Nanobody changes against a Mycobacteriales alpha/beta hydrolase-like protein

A proline at the end of a loop, just ahead of a strand flanked by helices, marked the binding site on the target, a KANL3/Tex30 alpha/beta hydrolase-like domain-containing protein from Mycobacteriales.

Target sequence, possibly a single domain: MSSVSEFDVSDDDGGASEDRVVGTLHRPDADPRAVVVLAHGAGANREATILVAVADELCARGLAVARIDLPYRQRRPKGPPSPSGAGRDRDGIRAATAHVGAVVDRDVPVFVGGHSYGGRQASMVAAESPGLVDGLILTSYPLHPPGKPDRLRTEHFPEIDCGVVVVHGASDPFATHDELVAALELVPGPTTLVEIAGVGHDLRPDRKPVAALTGDAVFAALF

Starting nanobody (VHH): QVQLVESGGGLVQPGGSLRLSCAASGFTISSYYMTWVRQAPGKGPEWIATILNNGNILYDDSTKGRFTISRDNAKNTLYLQMTSLKPEDTALYYCAKDNILVIGGDRLNFDYRGPGTQVTVSS

Predicted complex (target, then binder):
């Protein structure tokens, strides 16, 4: 039977730890085929429906999956992150990744990702930390602010050196399909875009087979 | 210079078989998603199968079980083995090199495509 456990870790990269990351680890019954760390969007936490749905699905398929509360959530129990804190949120993703890797203690691929803001931070971790991340799983990547299509959040895309899976709701105001296709061409390697008809930014995993389609894409593209 | 050149098409009776080849030059096919697409006269392009850079394969349901995609990395060549051919398989068949695979949408994204090879299935 799979299991669920909680963890609370600090960044331990040789300096004084300033922020901590809290998470829930889904562990499959068999030896995990990969380690996955998923971060929530702005205004949410690790209990976001999309994170739970994806974590349950990937764990059922044999992956160890951690859903994390980003460091800013420890400082701010509600509301969005401060832009000045994004670097600490990325440090938290790195710390959670190291912790889960040590707990699983196997030589397996490491995937990071998340929903919206959390996915964006994970993609920046991949770009900033060569060799750390073997694949990205990004739900509702917030390509630009709604109504501001020229304010693209793609500066780091050329530095992503791993496989990328993006799950996109066709009605999401943060990106059109054509905008995402054009943006993903900036990533050096092949990418996979899963489009979900009839939904927007929240993807409605309660009404669409988002988790199953994400799992299919992850196993086709990242393994 | 990137090139894709298809061959192996022709006229075949219903129930027959053909093996299509796609010779690639200017890039390494195992580094990309490689796709077979067909287009019948007056129709939009129809995705058949993709072999991903990691070797995993995805098939469209309409030809699954009858068509098999494969590649020979040493020859830098993509193949489509077609069996149990039907008149509705009549189309221009071409291969494509992709950086992006789209799942769940109707849009096909091609970096490059070949000129294609005609397959005609007629009784």
């Amino acid at each position: 039977m799979s299991s669920v456990s909680e963890f609370d870790v600090s960044d331990d990269d040789g300096g004084a730890s300033e922020d901590r990351v809290v998470g829930t680890l889904h562990r499959p019954d068999a030896d995990p085929r990969a380690v996955v760390v998923l971060a929530h969007g702005a205004g949410a936490n690790r209990e976001a429906t999309i994170l739970v749905a994806v974590a349950d699905e990937l764990c059922a398929r044999g992956l160890a999956v951690a859903r994390i509360d980003l460091p800013y959530r420890q400082r701010r129990p509600k509301g969005p992150p401060s832009p000045s804190g994004a670097g600490r949120d990325r440090d938290g993703i790195r710390a959670a990744t190291a912790h889960v890797g040590a707990v699983v203690d196997r030589d397996v691929p490491v995937f990071v990702g998340g929903h919206s803001y959390g996915g964006r931070q994970a993609s920046m971790v991949a770009a900033e930390s060569p060799g750390l991340v073997d694949g990205l799983i990004l739900t509702s990547y917030p390509l630009h602010p709604p109504g501001k299509p020229d304010r693209l959040r793609t500066e780091h895309f050329p530095e992503i050196d791993c496989g990328v899976v993006v799950v996109h709701g066709a009605s999401d105001p943060f990106a059109t399909h054509d905008e995402l296709v054009a943006a993903l061409e900036l990533v050096p390697g092949p990418t996979t875009l899963v489009e979900i008809a009839g939904v927007g930014h929240d993807l409605r995993p309660d009404r669409k087979p988002v988790a199953a389609l994400t799992g299919d894409a992850v196993f086709a593209a990242l393994f | 210079q990137v090139q894709l050149v298809e061959s192996g098409g022709g006229l075949v009776q219903p129930g027959g078989s053909l093996r299509l080849s796609c010779a690639a030059s200017g890039f390494t096919i195992s580094s990309y998603y490689m796709t077979w697409v067909r287009q019948a006269p007056g129709k939009g392009p129809e995705w058949i199968a993709t072999i991903l850079n990691n070797g995993n394969i995805l098939y469209d349901d309409s030809t699954k079980g009858r068509f098999t995609i494969s590649r020979d990395n040493a020859k830098n060549t993509l193949y489509l083995q077609m069996t149990s051919l039907k008149p509705e398989d009549t189309a221009l068949y071409y291969c494509a090199k992709d950086n992006i695979l789209v799942i769940g949408g109707d849009r096909l994204n091609f970096d490059y495509r070949g000129p294609g090879t005609q397959v005609t299935v007629s009784s």

All structures and outcomes here were computed predictions, judged at the interface, and none was measured. Numbering runs sequentially along each chain, without an antibody scheme.

At the start, binder CDR3 residues 99 to 103 paired backbone to backbone with the target strand from Thr191 to Glu195. CDR1 and CDR2 met the proline, Pro190, and CDR2 also reached the target helix at Phe219 to Ala221. Each design was built on and compared with the reference, the best design so far, initially this nanobody.

The first design was N99L/R107K. Binder Asn99 had shared a backbone hydrogen bond with target Thr191, and Arg107 a salt bridge with target Asp178. It ranked far lower. The binder could not be placed reliably, so contacts offered no explanation.

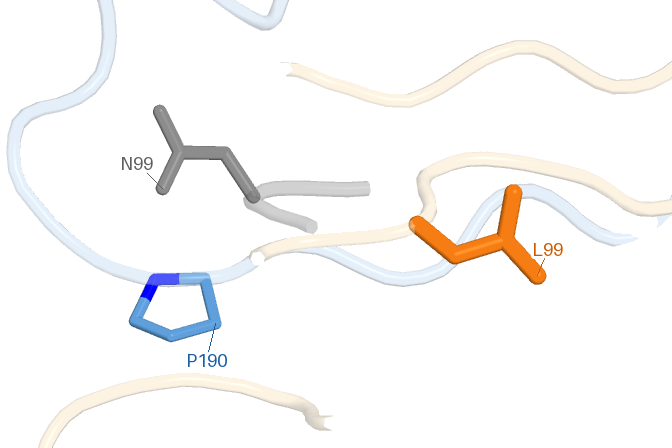
N99L overlaid on the earlier pose near target Pro190, with the old side chain gray, the new one orange and target residues blue. Dashes in these pictures mark polar contacts in a single prediction; the text goes by what most predictions agree on, which may be fewer bonds.

Y33H/R107E altered the same arginine along with binder Tyr33 in CDR1, which had rested against target Pro190 and Thr191 and hydrogen-bonded to Thr192. The ranking was essentially unchanged, and the reference stayed. His33 touched Pro190 and bonded to the Thr191 backbone, while Glu107 found no lasting partner. The salt bridge was apparently dispensable, or its loss was offset.

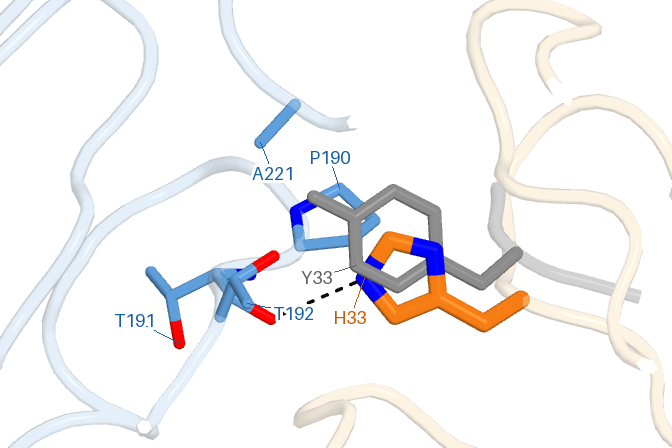
Y33H beside target Pro190, Thr191, Thr192 and Ala221.

N99K/D106E/R107Q replaced the binder's strand-pairing Asn99, its salt-bridging Arg107, and Asp106, which had no stable target contact. The modelled interface improved greatly, making this the reference. Lys99 kept the pairing, lay against target Gly189 and hydrogen-bonded to the backbone of Glu185 and Val187. Neither Glu106 nor Gln107 engaged the target. Lysine was therefore the likeliest contributor, though not isolated here: its long, positively charged side chain suits the carbonyls exposed where a helix ends.

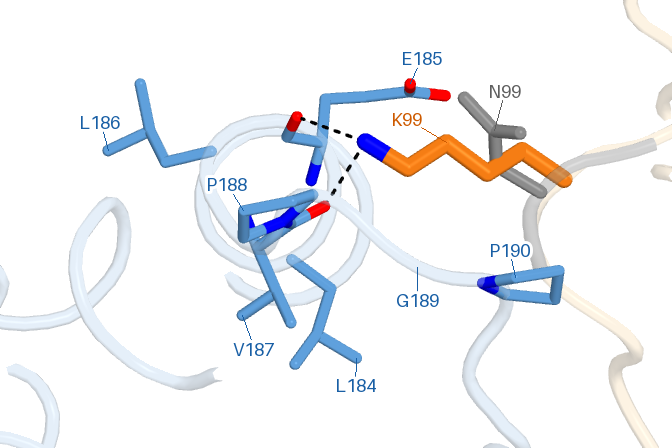
N99K beside target residues Leu184 to Pro190.

Y33H was then made alone, removing a tyrosine that touched target Pro190 and bonded to Thr191 and Thr192. This design ranked higher and was carried forward. His33 retained the proline contact and the Thr191 backbone bond but not the bond to Thr192. The smaller ring may simply have fitted more comfortably.

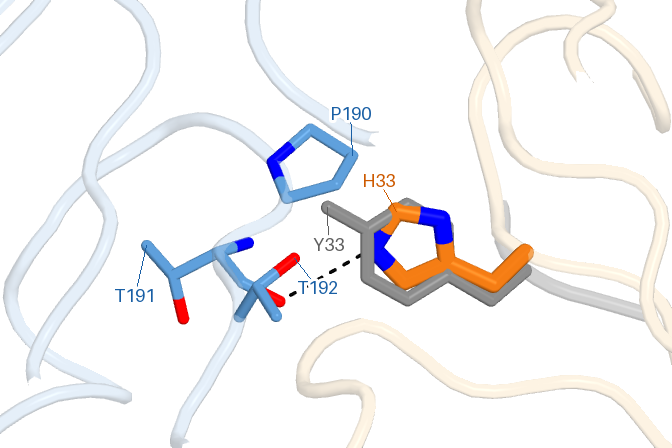
Y33H with target Pro190, Thr191 and Thr192.

Y32M/H33L/K99Q changed binder Tyr32, which grazed target Pro190, His33, which sat against it, and Lys99, which held the preceding target loop. The modelled interface deteriorated sharply. Met32 and Leu33 made no lasting contact, Gln99 only brushed Pro190 to Thr192, and binder Val102 lost target Leu193. Removing the histidine and lysine hydrogen bonds together probably loosened this region.

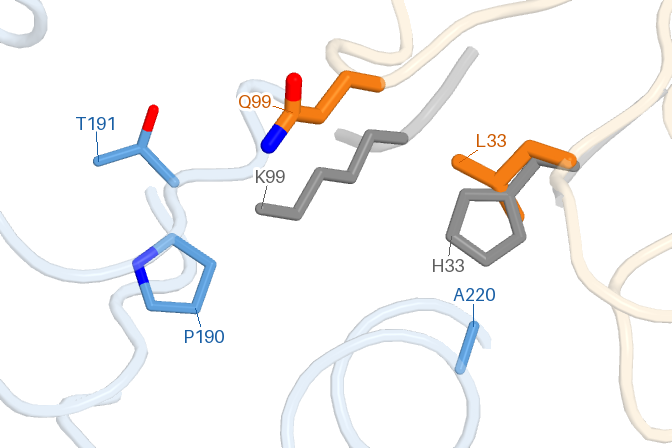
K99Q and H33L near target Pro190, Thr191 and Ala220, with the old binder overlaid on the new pose.

H33Y/K99N/G105R reverted the binder residues at the proline and the helix end, and replaced Gly105, which skimmed target Glu195. It ranked much lower. Arg105 gained contact with target His177 and a salt bridge to Glu195, but Asn99 kept only the strand pairing, and binder Ile100 traded target Glu185 for Leu193. The reversions plausibly outweighed any benefit from arginine.

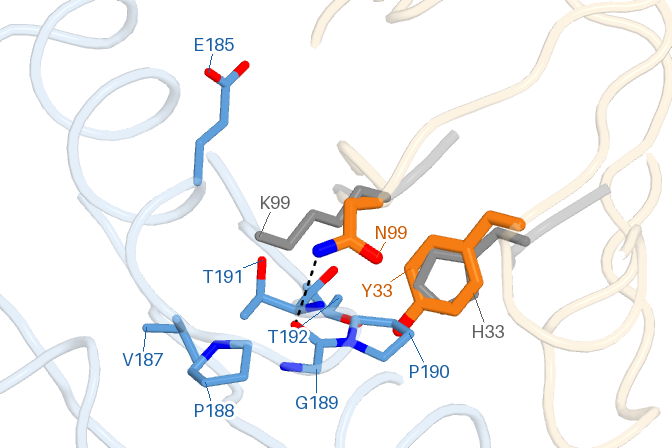
K99N and H33Y with target Glu185 and Val187 to Thr192.

H33Y/D98S/K99N combined those reversions with a change at binder Asp98, which had no persistent target partner. The result ranked lower. Tyr33 bonded to target Thr192, Ser98 stayed unengaged, and Asn99 bonded to the Gly189 backbone, apparently too short to reach the helix end as lysine had.

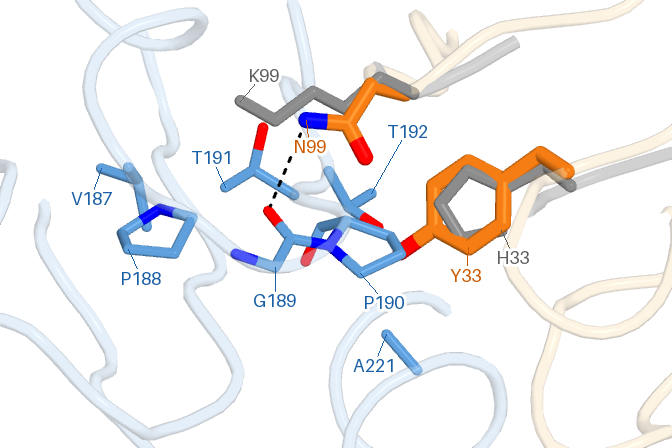
K99N and H33Y with target Val187 to Thr192 and Ala221.

L108P replaced a CDR3 leucine that made no regular contact with the target. The modelled interface deteriorated. Pro108 made none either, and binder Lys99 lost its contact with target Pro188. Proline restricts the backbone and may have disturbed the shape of CDR3.

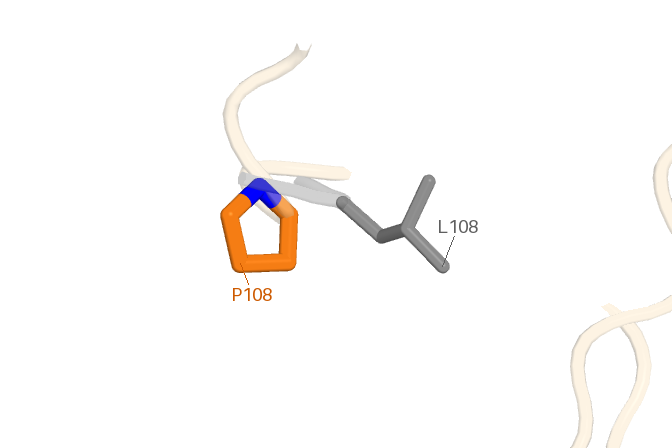
L108P, with no target residue near enough to draw.

I100L changed the binder isoleucine lying against Val181, Leu184 and Glu185 on a target helix. This design ranked far lower. Leu100 kept Val181 but otherwise touched the strand at Thr191 to Leu193, while binder Lys99 gained contact with Glu185. As the two side chains are isomers, branching probably mattered, with isoleucine better shaped for the helix face.

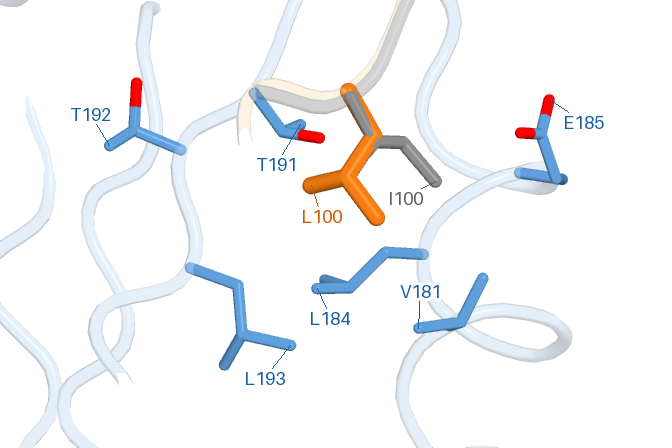
I100L among target Val181, Leu184, Glu185 and Thr191 to Leu193.

K99N/E106D/N109H altered the binder's loop-holding lysine, plus Glu106 and Asn109, both without steady partners. It ranked below the reference. His109 reached target Val181 and Asp106 remained free, but Asn99 retained only the strand pairing, the likely source of the decline.

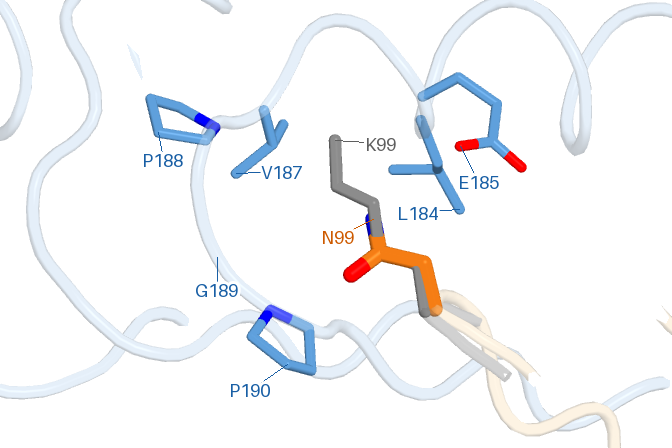
K99N with target Leu184, Glu185 and Val187 to Pro190.

D98S/K99N/N109H replaced that lysine again, with the unengaged binder residues Asp98 and Asn109. The modelled interface held about level, and the reference was kept. Asn99 bonded to the backbone of target Gly189 and His109 touched Val181, perhaps together compensating for the lysine.

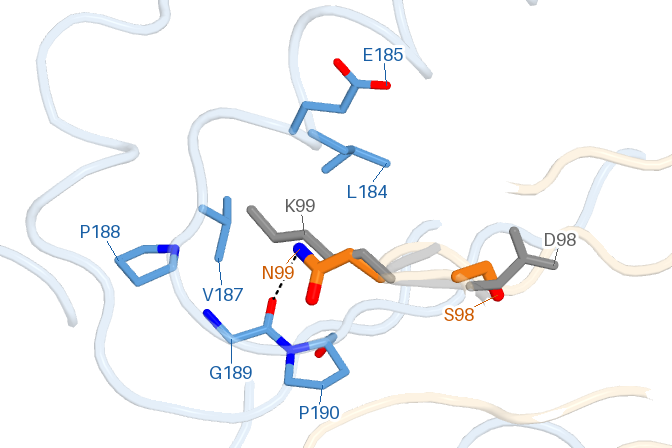
K99N and D98S near target Leu184, Glu185 and Val187 to Pro190.

H33I/N54V/V102I spanned all the CDRs. Binder His33 had contacted target Pro190 and Thr191, Asn54 had hydrogen-bonded to the backbone of Ala220 and Ala221, and Val102 had touched His177 and Leu193. The design ranked much lower. Ile33 kept only Pro190, Val54 made merely glancing contacts, Ile102 kept only His177, and binder Asp98 came near the like-charged target Glu185. Lost hydrogen bonds were a plausible cause, though no single change could be blamed.

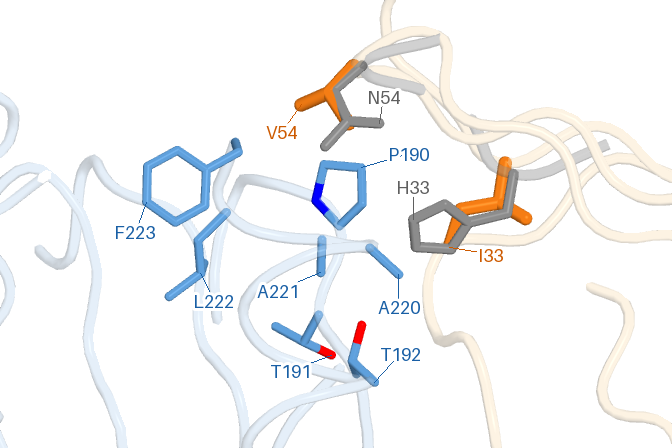
N54V and H33I with target Pro190 to Thr192 and Ala220 to Phe223.

L101I changed a binder residue whose backbone paired with target Thr191 and Leu193. The modelled interface deteriorated. Ile101 preserved the pairing and touched Thr192, while binder Leu52 lost target Ala221. These small shifts did not clearly explain the result.

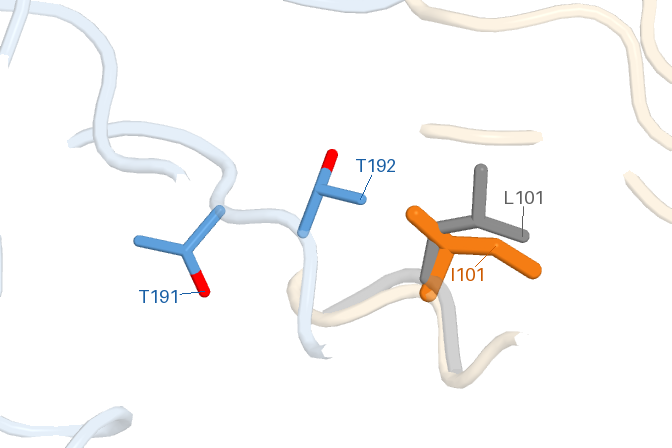
L101I beside target Thr191 and Thr192.

D98S/N109H replaced binder Asp98 and Asn109, neither in stable contact with the target. It ranked higher and became the reference. His109 lay against target Val181. Ser98 made no lasting contact, but removing a negative charge may have eased the approach to Glu185. Neither change was tested alone. The same pair with K99N had only held level, supporting a contribution from Lys99.

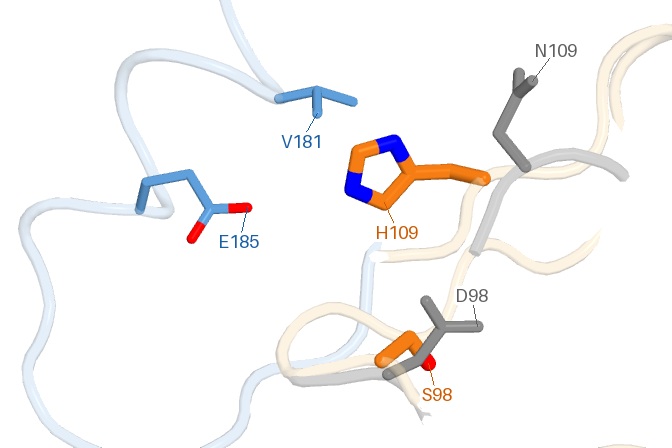
N109H and D98S with target Val181 and Glu185.

The best design overall carried Y33H/D98S/N99K/D106E/R107Q/N109H and ranked far higher than the start, with a confidently predicted interface in which Lys99 also formed a salt bridge with target Glu185.

Final sequence: QVQLVESGGGLVQPGGSLRLSCAASGFTISSYHMTWVRQAPGKGPEWIATILNNGNILYDDSTKGRFTISRDNAKNTLYLQMTSLKPEDTALYYCAKSKILVIGGEQLHFDYRGPGTQVTVSS

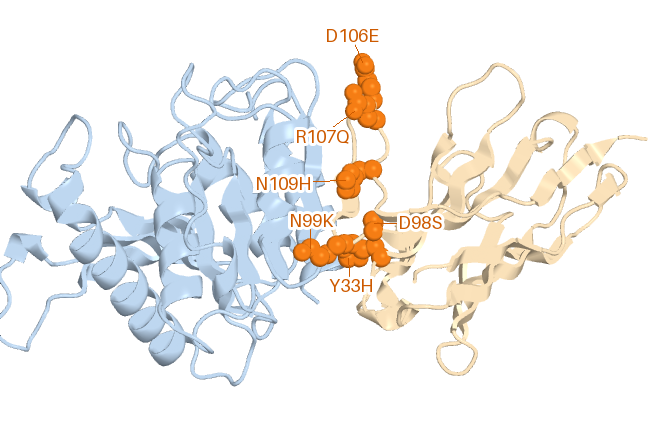
The final complex, with the target pale blue, the binder pale orange and side chains differing from the start as orange spheres.

The predictions favored a binder whose residues 99, 101 and 103 paired with the target strand, with lysine at 99 reaching the helix end, isoleucine at 100 against the helix face and leucine at 101. At 33 they preferred a ring able to cover target Pro190 and hydrogen-bond nearby, histidine more than tyrosine. Binder Asn54 and Asn56 supplied polar side chains for the backbone around target Ala220, and Ser98 with His109 helped as a pair. A salt bridge to target Asp178 was not required. The predictions disfavored swapping leucine and isoleucine at 100 or 101, proline at 108 and, though only tested alongside other changes, shorter side chains at 99 or aliphatic ones at 33 and 54.